Interviewer: The target is a DUF2922 domain-containing protein from Lactobacillales: MKKLQMIFKNGTGKKVTLTQRDCRDDLTAETVREVMAGVANLALIEKKGIAQYVEPVSAHYVETITTDLF

The starting design is a 92-residue minibinder: GELLLSDELDSDEIAALLPPDIVEEVRRMSPAERDRAVAEAIEIAKKPKNRRMIRKHFRAAIKGIVSPAGRKHLRVIALMLRKFAEPKPANQ

Computed backbone of the complex, before any changes:
């Protein structure tokens, strides 16, 4: 299973992560950037008055592989 | 709880703050329907007036207050949060 980690800067310039579990594996960089920009434009989430998802920085897939030995 | 105050948030956790029937509506969309709806939602979110309305209704929704007029704005959020989700049990 892949998850997508989307890295933003918050209103103070610190990095914060938005994660999508069970992520599609057919996304392009362009599509991810476009949706991240949309999330940033919405400015939905504040933590103690600090907007969290303000500036898109990067995104990566993370894959966890579990191999049973017995 | 349901409030998102952690340093790392999950798209599914944010979606859980929305009315379940709206989230389910988006989940049941075909891939083609969802891609078209998401493209429209992105364009809606580019307009400052629409962003203000979306934020207003989202803040009300997390307090449990959802008006009929607000449902279309909450759908925009649901579409963006679900764009990246693996389709279920959509065609593989």
């Amino acid at each position: 299973m892949k998850k997508l980690q989307m890295i933003f800067k918050n209103g103070t310039g610190k990095k914060v992560t938005l994660t999508q579990r069970d992520c599609r594996d057919d996304l392009t960089a362009e599509t991810v950037r476009e949706v991240m920009a949309g999330v940033a434009n919405l400015a939905l989430i504040e933590k103690k008055g600090i907007a969290q998802y303000v500036e898109p920085v990067s995104a990566h897939y993370v894959e966890t592989i579990t191999t049973d030995l017995f | 709880g349901e409030l998102l105050l952690s340093d790392e948030l999950d798209s599914d956790e944010i979606a859980a703050l929305l009315p379940p029937d709206i989230v389910e509506e988006v989940r049941r969309m075909s891939p083609a329907e969802r891609d078209r709806a998401v493209a429209e939602a992105i364009e809606i979110a580019k307009k400052p007036k629409n962003r203000r309305m979306i934020r207003k209704h989202f803040r009300a929704a997390i307090k449990g207050i959802v008006s009929p007029a607000g449902r279309k704005h909450l759908r925009v959020i649901a579409l963006m949060l679900r764009k990246f989700a693996e389709p279920k049990p959509a065609n593989q």

Where do they meet?

Designer: The site spans the target's strand around Thr17 and Thr19, a charged loop from Arg21 to Arg24, a helix bearing Val35 and Leu42, and the loop beyond it. All structures and effects here are computed predictions, with no binding measurements behind them.

Interviewer: True or false: p.Glu2Pro with p.Asp10Thr weakens binding.

Designer: False, predicted binding strengthens, and this candidate becomes the parent, the design to beat. Binder position 2 has no steady contact either way. Thr10 gives up aspartate's salt bridge to target Arg21 but rests against both Arg21 and Thr19. Threonine suits extended backbones, which may help beside a strand, though neither replacement can be credited alone.

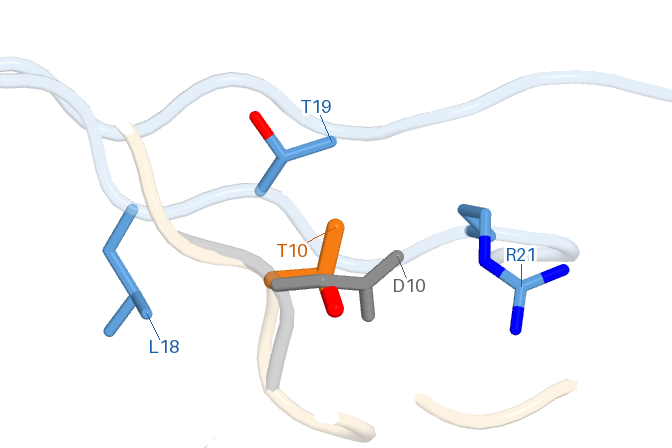
Replacement p.Asp10Thr near target Thr19 and Arg21, with the old side chain gray, the new orange and target residues blue. Dashes in these pictures mark polar contacts in a single prediction; the text counts only contacts that most of the models share.

Interviewer: What is the expected outcome of p.Lys83Glu?

Designer: Likely impaired relative to the parent, so Lys83 stays. Glutamate turns a repulsion with target Arg24 into a salt bridge, but loses contact with target Val35. That nonpolar contact may matter more than matching charges.

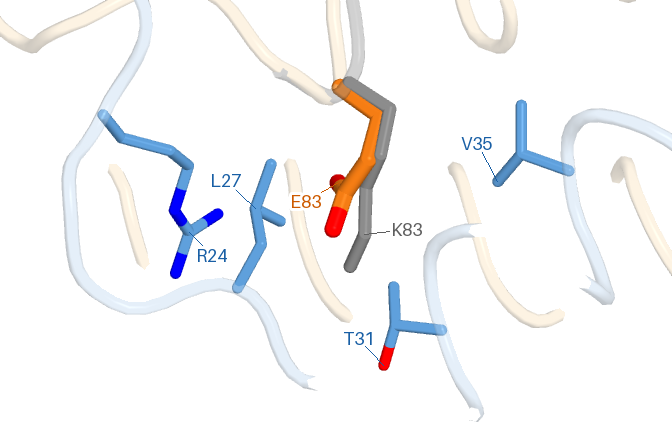
Replacement p.Lys83Glu near target Arg24 and Val35.

Interviewer: After p.Phe84Leu with p.Glu86Arg, does the binder attach better?

Designer: No, it is predicted to attach about as before, and the parent stands. Leu84 keeps most of phenylalanine's contacts but misses target Val32. Arg86 adds a salt bridge to target Asp22 and a hydrogen bond to the target's Cys23 backbone. A loss and a gain may be cancelling.

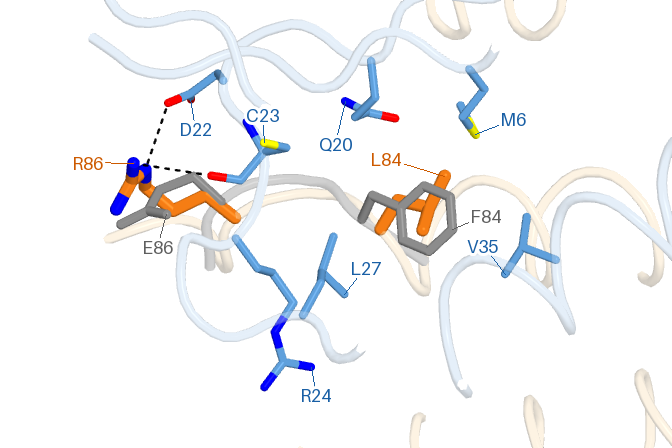
Replacements p.Phe84Leu and p.Glu86Arg near target Met6, Asp22 and Leu27.

Interviewer: Is p.Met80Leu bad news for binding?

Designer: No, the prediction is good news, and Leu80 is kept. Both side chains lie against Gly38 and Leu42 on the target helix, so the contacts don't explain the gain. Perhaps the less flexible leucine sacrifices less freedom on settling there.

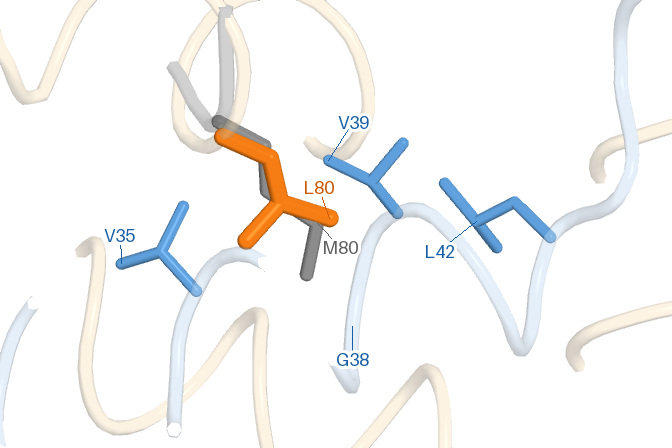
Replacement p.Met80Leu near target Gly38 and Leu42.

Interviewer: True or false: p.Leu9Ile makes a weaker binder.

Designer: True, modelled binding weakens, so Leu9 stays. Either loop residue makes backbone hydrogen bonds with target Thr17 and Thr19 and touches target Tyr53. Those contacts leave the loss unexplained, though isoleucine's branch near the backbone may fit less comfortably.

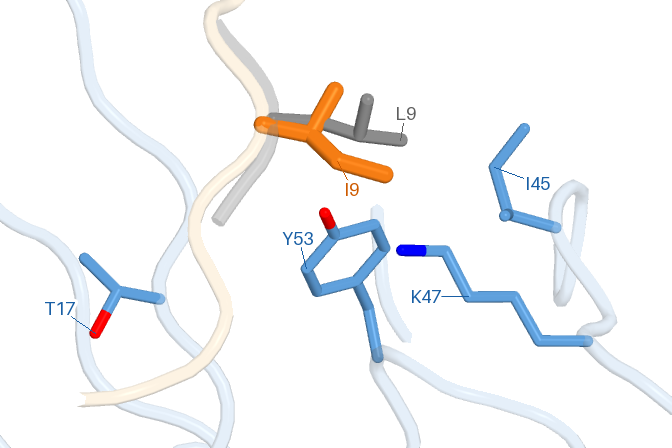
Replacement p.Leu9Ile near target Thr17 and Tyr53.

Interviewer: How is p.Glu86Asp expected to compare with the parent?

Designer: Likely comparable, and it isn't kept. The shorter residue retains the backbone hydrogen bond with target Asp22 and adds contact with target Met1, but still puts a negative charge beside an acidic residue.

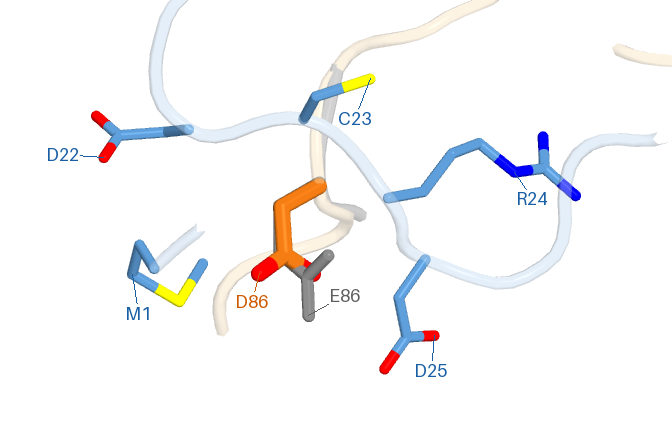
Replacement p.Glu86Asp near target Met1 and Asp22.

Interviewer: Does the candidate with p.Thr10Tyr and p.Ile42Tyr attach better?

Designer: No, it is predicted to attach less well, and both are dropped. Tyr10 still meets target Thr19 and Arg21. In the binder's third helix, Tyr42 loses isoleucine's contact with target Glu34 and only grazes target Val35. The ring may fit poorly there, but either replacement could be responsible.

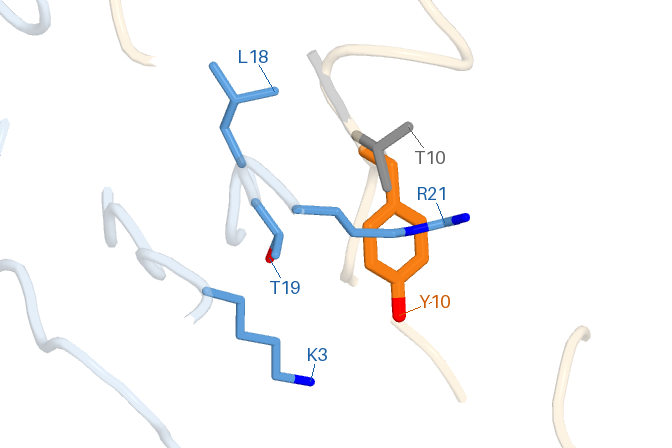
Replacement p.Thr10Tyr near target Thr19 and Arg21.

Interviewer: Is p.Glu86Lys bad news?

Designer: No, it's good news for predicted binding, and Lys86 joins the parent. It keeps the backbone hydrogen bond with target Asp22 and now also lies against that residue. A positive charge plausibly suits this neighbour better than either acid does.

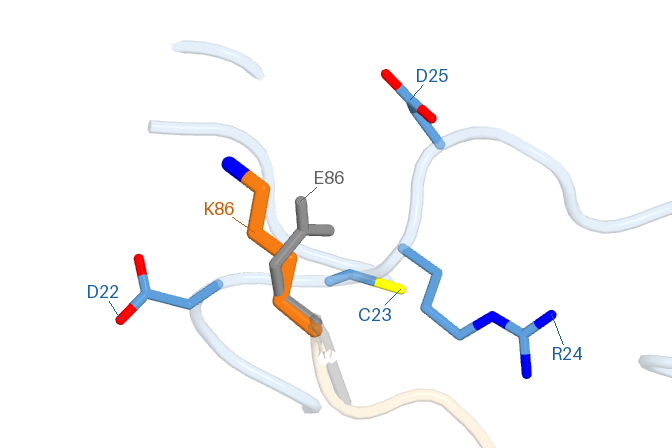
Replacement p.Glu86Lys near target Asp22 and Cys23.

Interviewer: True or false: p.Phe84Leu alone weakens binding.

Designer: True, computed binding weakens, so Phe84 stays. Its ring sits among target Leu4, Met6, Gln20, Leu27, Val32 and Val35. Leucine falls short of Val32 and probably underfills this largely hydrophobic pocket. That suggests Arg86 offsets the loss in the earlier pair.

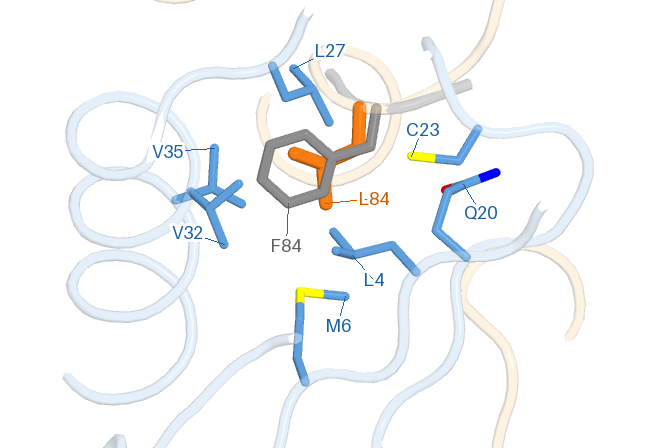
Replacement p.Phe84Leu near target Leu4, Met6, Leu27 and Val32.

Interviewer: What is expected of p.Glu8Asn?

Designer: Binding is likely improved, and Asn8 is carried forward. Glutamate simply rests on target Thr17, whereas asparagine hydrogen-bonds to its backbone. A short amide, able to donate and accept hydrogen bonds, seems well suited to this strand edge.

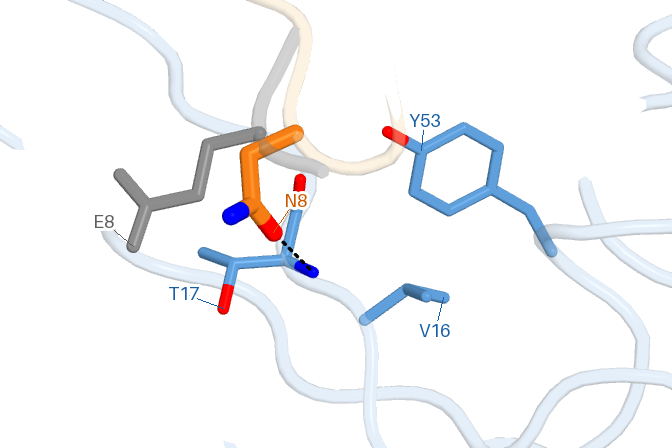
Replacement p.Glu8Asn near target Val16 and Thr17.

Interviewer: Does the binder attach better after p.Lys86Tyr?

Designer: No, less well in the prediction, so Lys86 remains. Tyrosine keeps contact with target Cys23 but loses target Asp22, consistent with a preference for positive charge here.

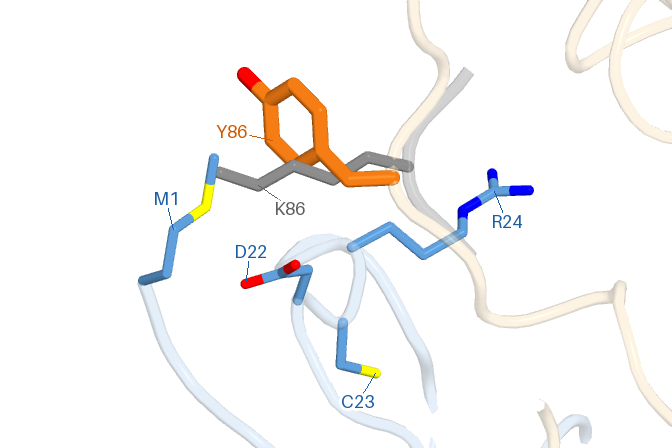
Replacement p.Lys86Tyr near target Asp22 and Cys23.

Interviewer: Is p.Ile14Arg bad news for binding?

Designer: Yes, predicted binding is far worse, and the parent stands. Ile14, in the binder's first helix, leans on target Ile45. Arginine keeps that contact and adds a hydrogen bond to target Tyr53, but binder Leu9 loses its backbone hydrogen bonds to target Thr19 and Tyr53. Accommodating a long, charged side chain may disturb the strand pairing.

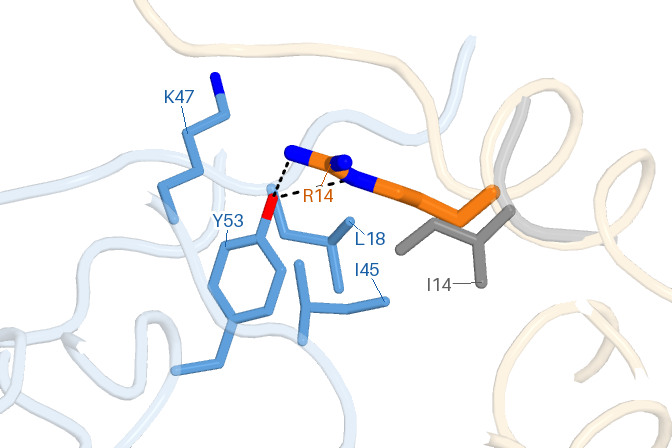
Replacement p.Ile14Arg near target Ile45 and Tyr53.

Interviewer: True or false: p.Phe84Leu weakens the parent that now carries Asn8.

Designer: True, modelled binding weakens again, and Phe84 is retained. As before, target Val32 goes out of reach, binder Ile42 loses target Val35, and binder Lys83 loses its backbone hydrogen bond to target Arg24. The ring may help seat the surrounding interface.

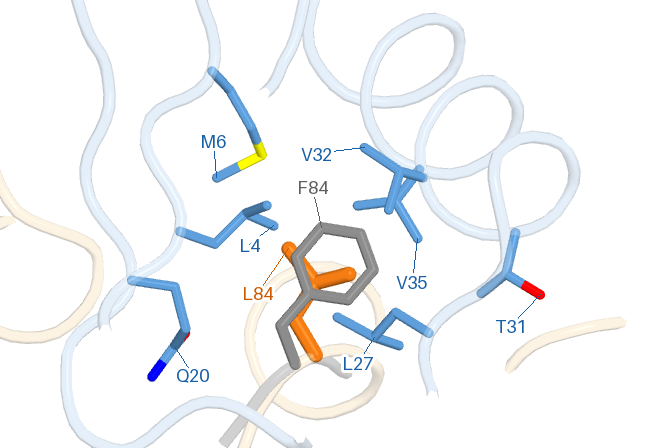
Replacement p.Phe84Leu near target Leu27, Val32 and Val35.

Interviewer: What is the expected outcome of p.Ile42Ser?

Designer: Likely severely impaired, so Ile42 stays. Isoleucine covers Glu34 and Val35 on the target helix, while small, polar serine makes no lasting contact. Binder Ile14 also loses target Ile45, so the loosening may spread.

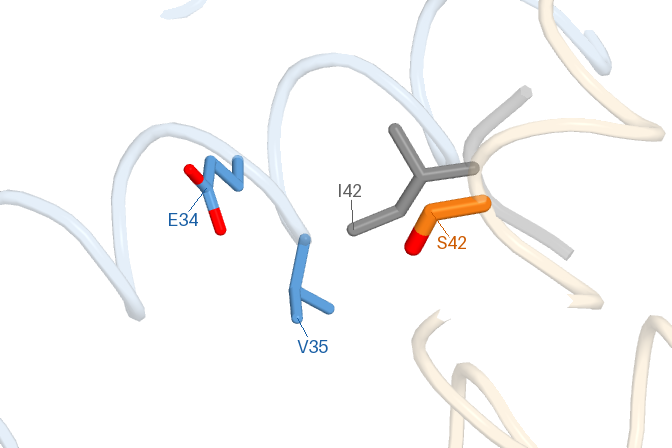
Replacement p.Ile42Ser near target Glu34 and Val35.

Interviewer: Does p.Pro31Tyr make the binder attach better?

Designer: Yes, it is predicted to attach better, and this candidate becomes the parent. Proline, early in the binder's third helix, has no stable contact with the target, whereas tyrosine lies against target Arg24. Aromatic rings pair well with arginine's flat, charged group, which may explain the gain.

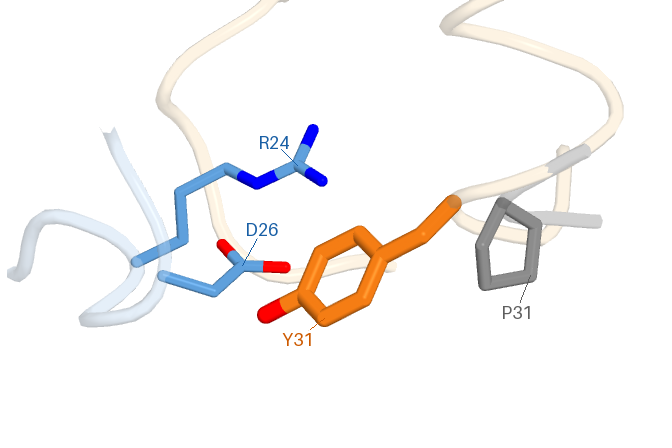
Replacement p.Pro31Tyr near target Arg24 and Asp26.

Interviewer: Is p.Arg59Phe bad news?

Designer: Neither good nor bad in the prediction, and Arg59 stays in the binder's fourth helix. Phenylalanine forfeits the salt bridge to target Glu46 and only brushes target Leu44, suggesting that this bridge contributes little.

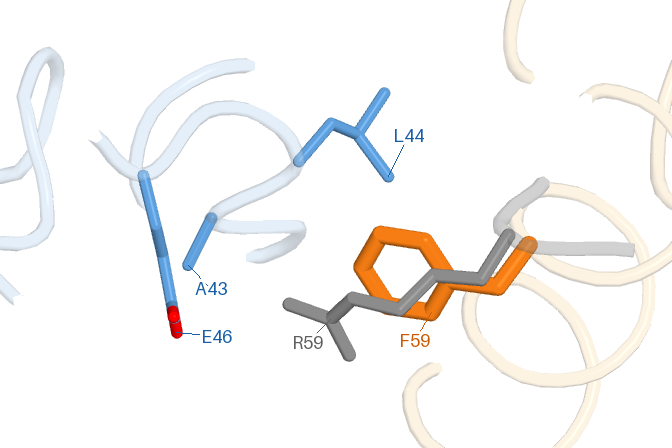
Replacement p.Arg59Phe near target Leu44 and Glu46.

Interviewer: True or false: p.Ala85His weakens binding.

Designer: False, predicted binding barely shifts, and Ala85 stays. Alanine skims target Gln20 and Arg24, while histidine meets Gln20 more fully. Next door, binder Lys86 trades its salt bridge with target Asp22 for a backbone hydrogen bond, so the changes may balance.

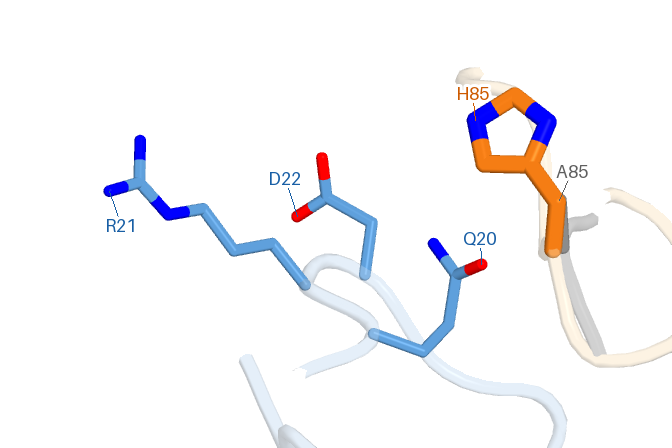
Replacement p.Ala85His near target Gln20 and Asp22.

Interviewer: Which candidate is best overall?

Designer: The one carrying p.Glu2Pro, p.Glu8Asn, p.Asp10Thr, p.Pro31Tyr, p.Met80Leu and p.Glu86Lys. It is predicted to bind far better than the start, with a confidently modelled interface.

Its sequence is: GPLLLSDNLTSDEIAALLPPDIVEEVRRMSYAERDRAVAEAIEIAKKPKNRRMIRKHFRAAIKGIVSPAGRKHLRVIALLLRKFAKPKPANQ

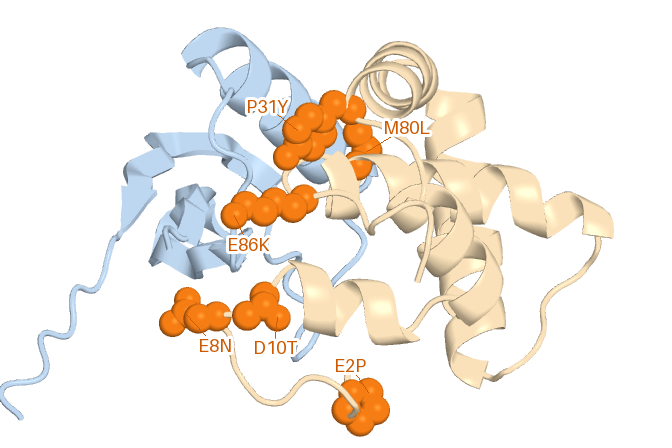
The final complex, with the target pale blue, the binder pale orange and side chains that differ from the start as orange spheres.

Interviewer: What does this target want from a binder?

Designer: The predictions favor well-fitted hydrophobic side chains: the binder's Phe84 in the pocket reaching target Val32, its Ile42 and Leu80 against the target helix, and its Ile14 on target Ile45. Along the target strand, they favor backbone pairing through binder Leu9 and a short amide at position 8. At the charged loop, they favor an aromatic ring at binder position 31 against target Arg24, and a positive charge at 86 beside target Asp22.

On the binder, they argue against shrinking Phe84, making position 42 small and polar, or placing isoleucine at 9 or tyrosine at 86. They also disfavor glutamate at 83 and arginine at 14, where a new polar contact comes at the expense of existing packing or backbone pairing.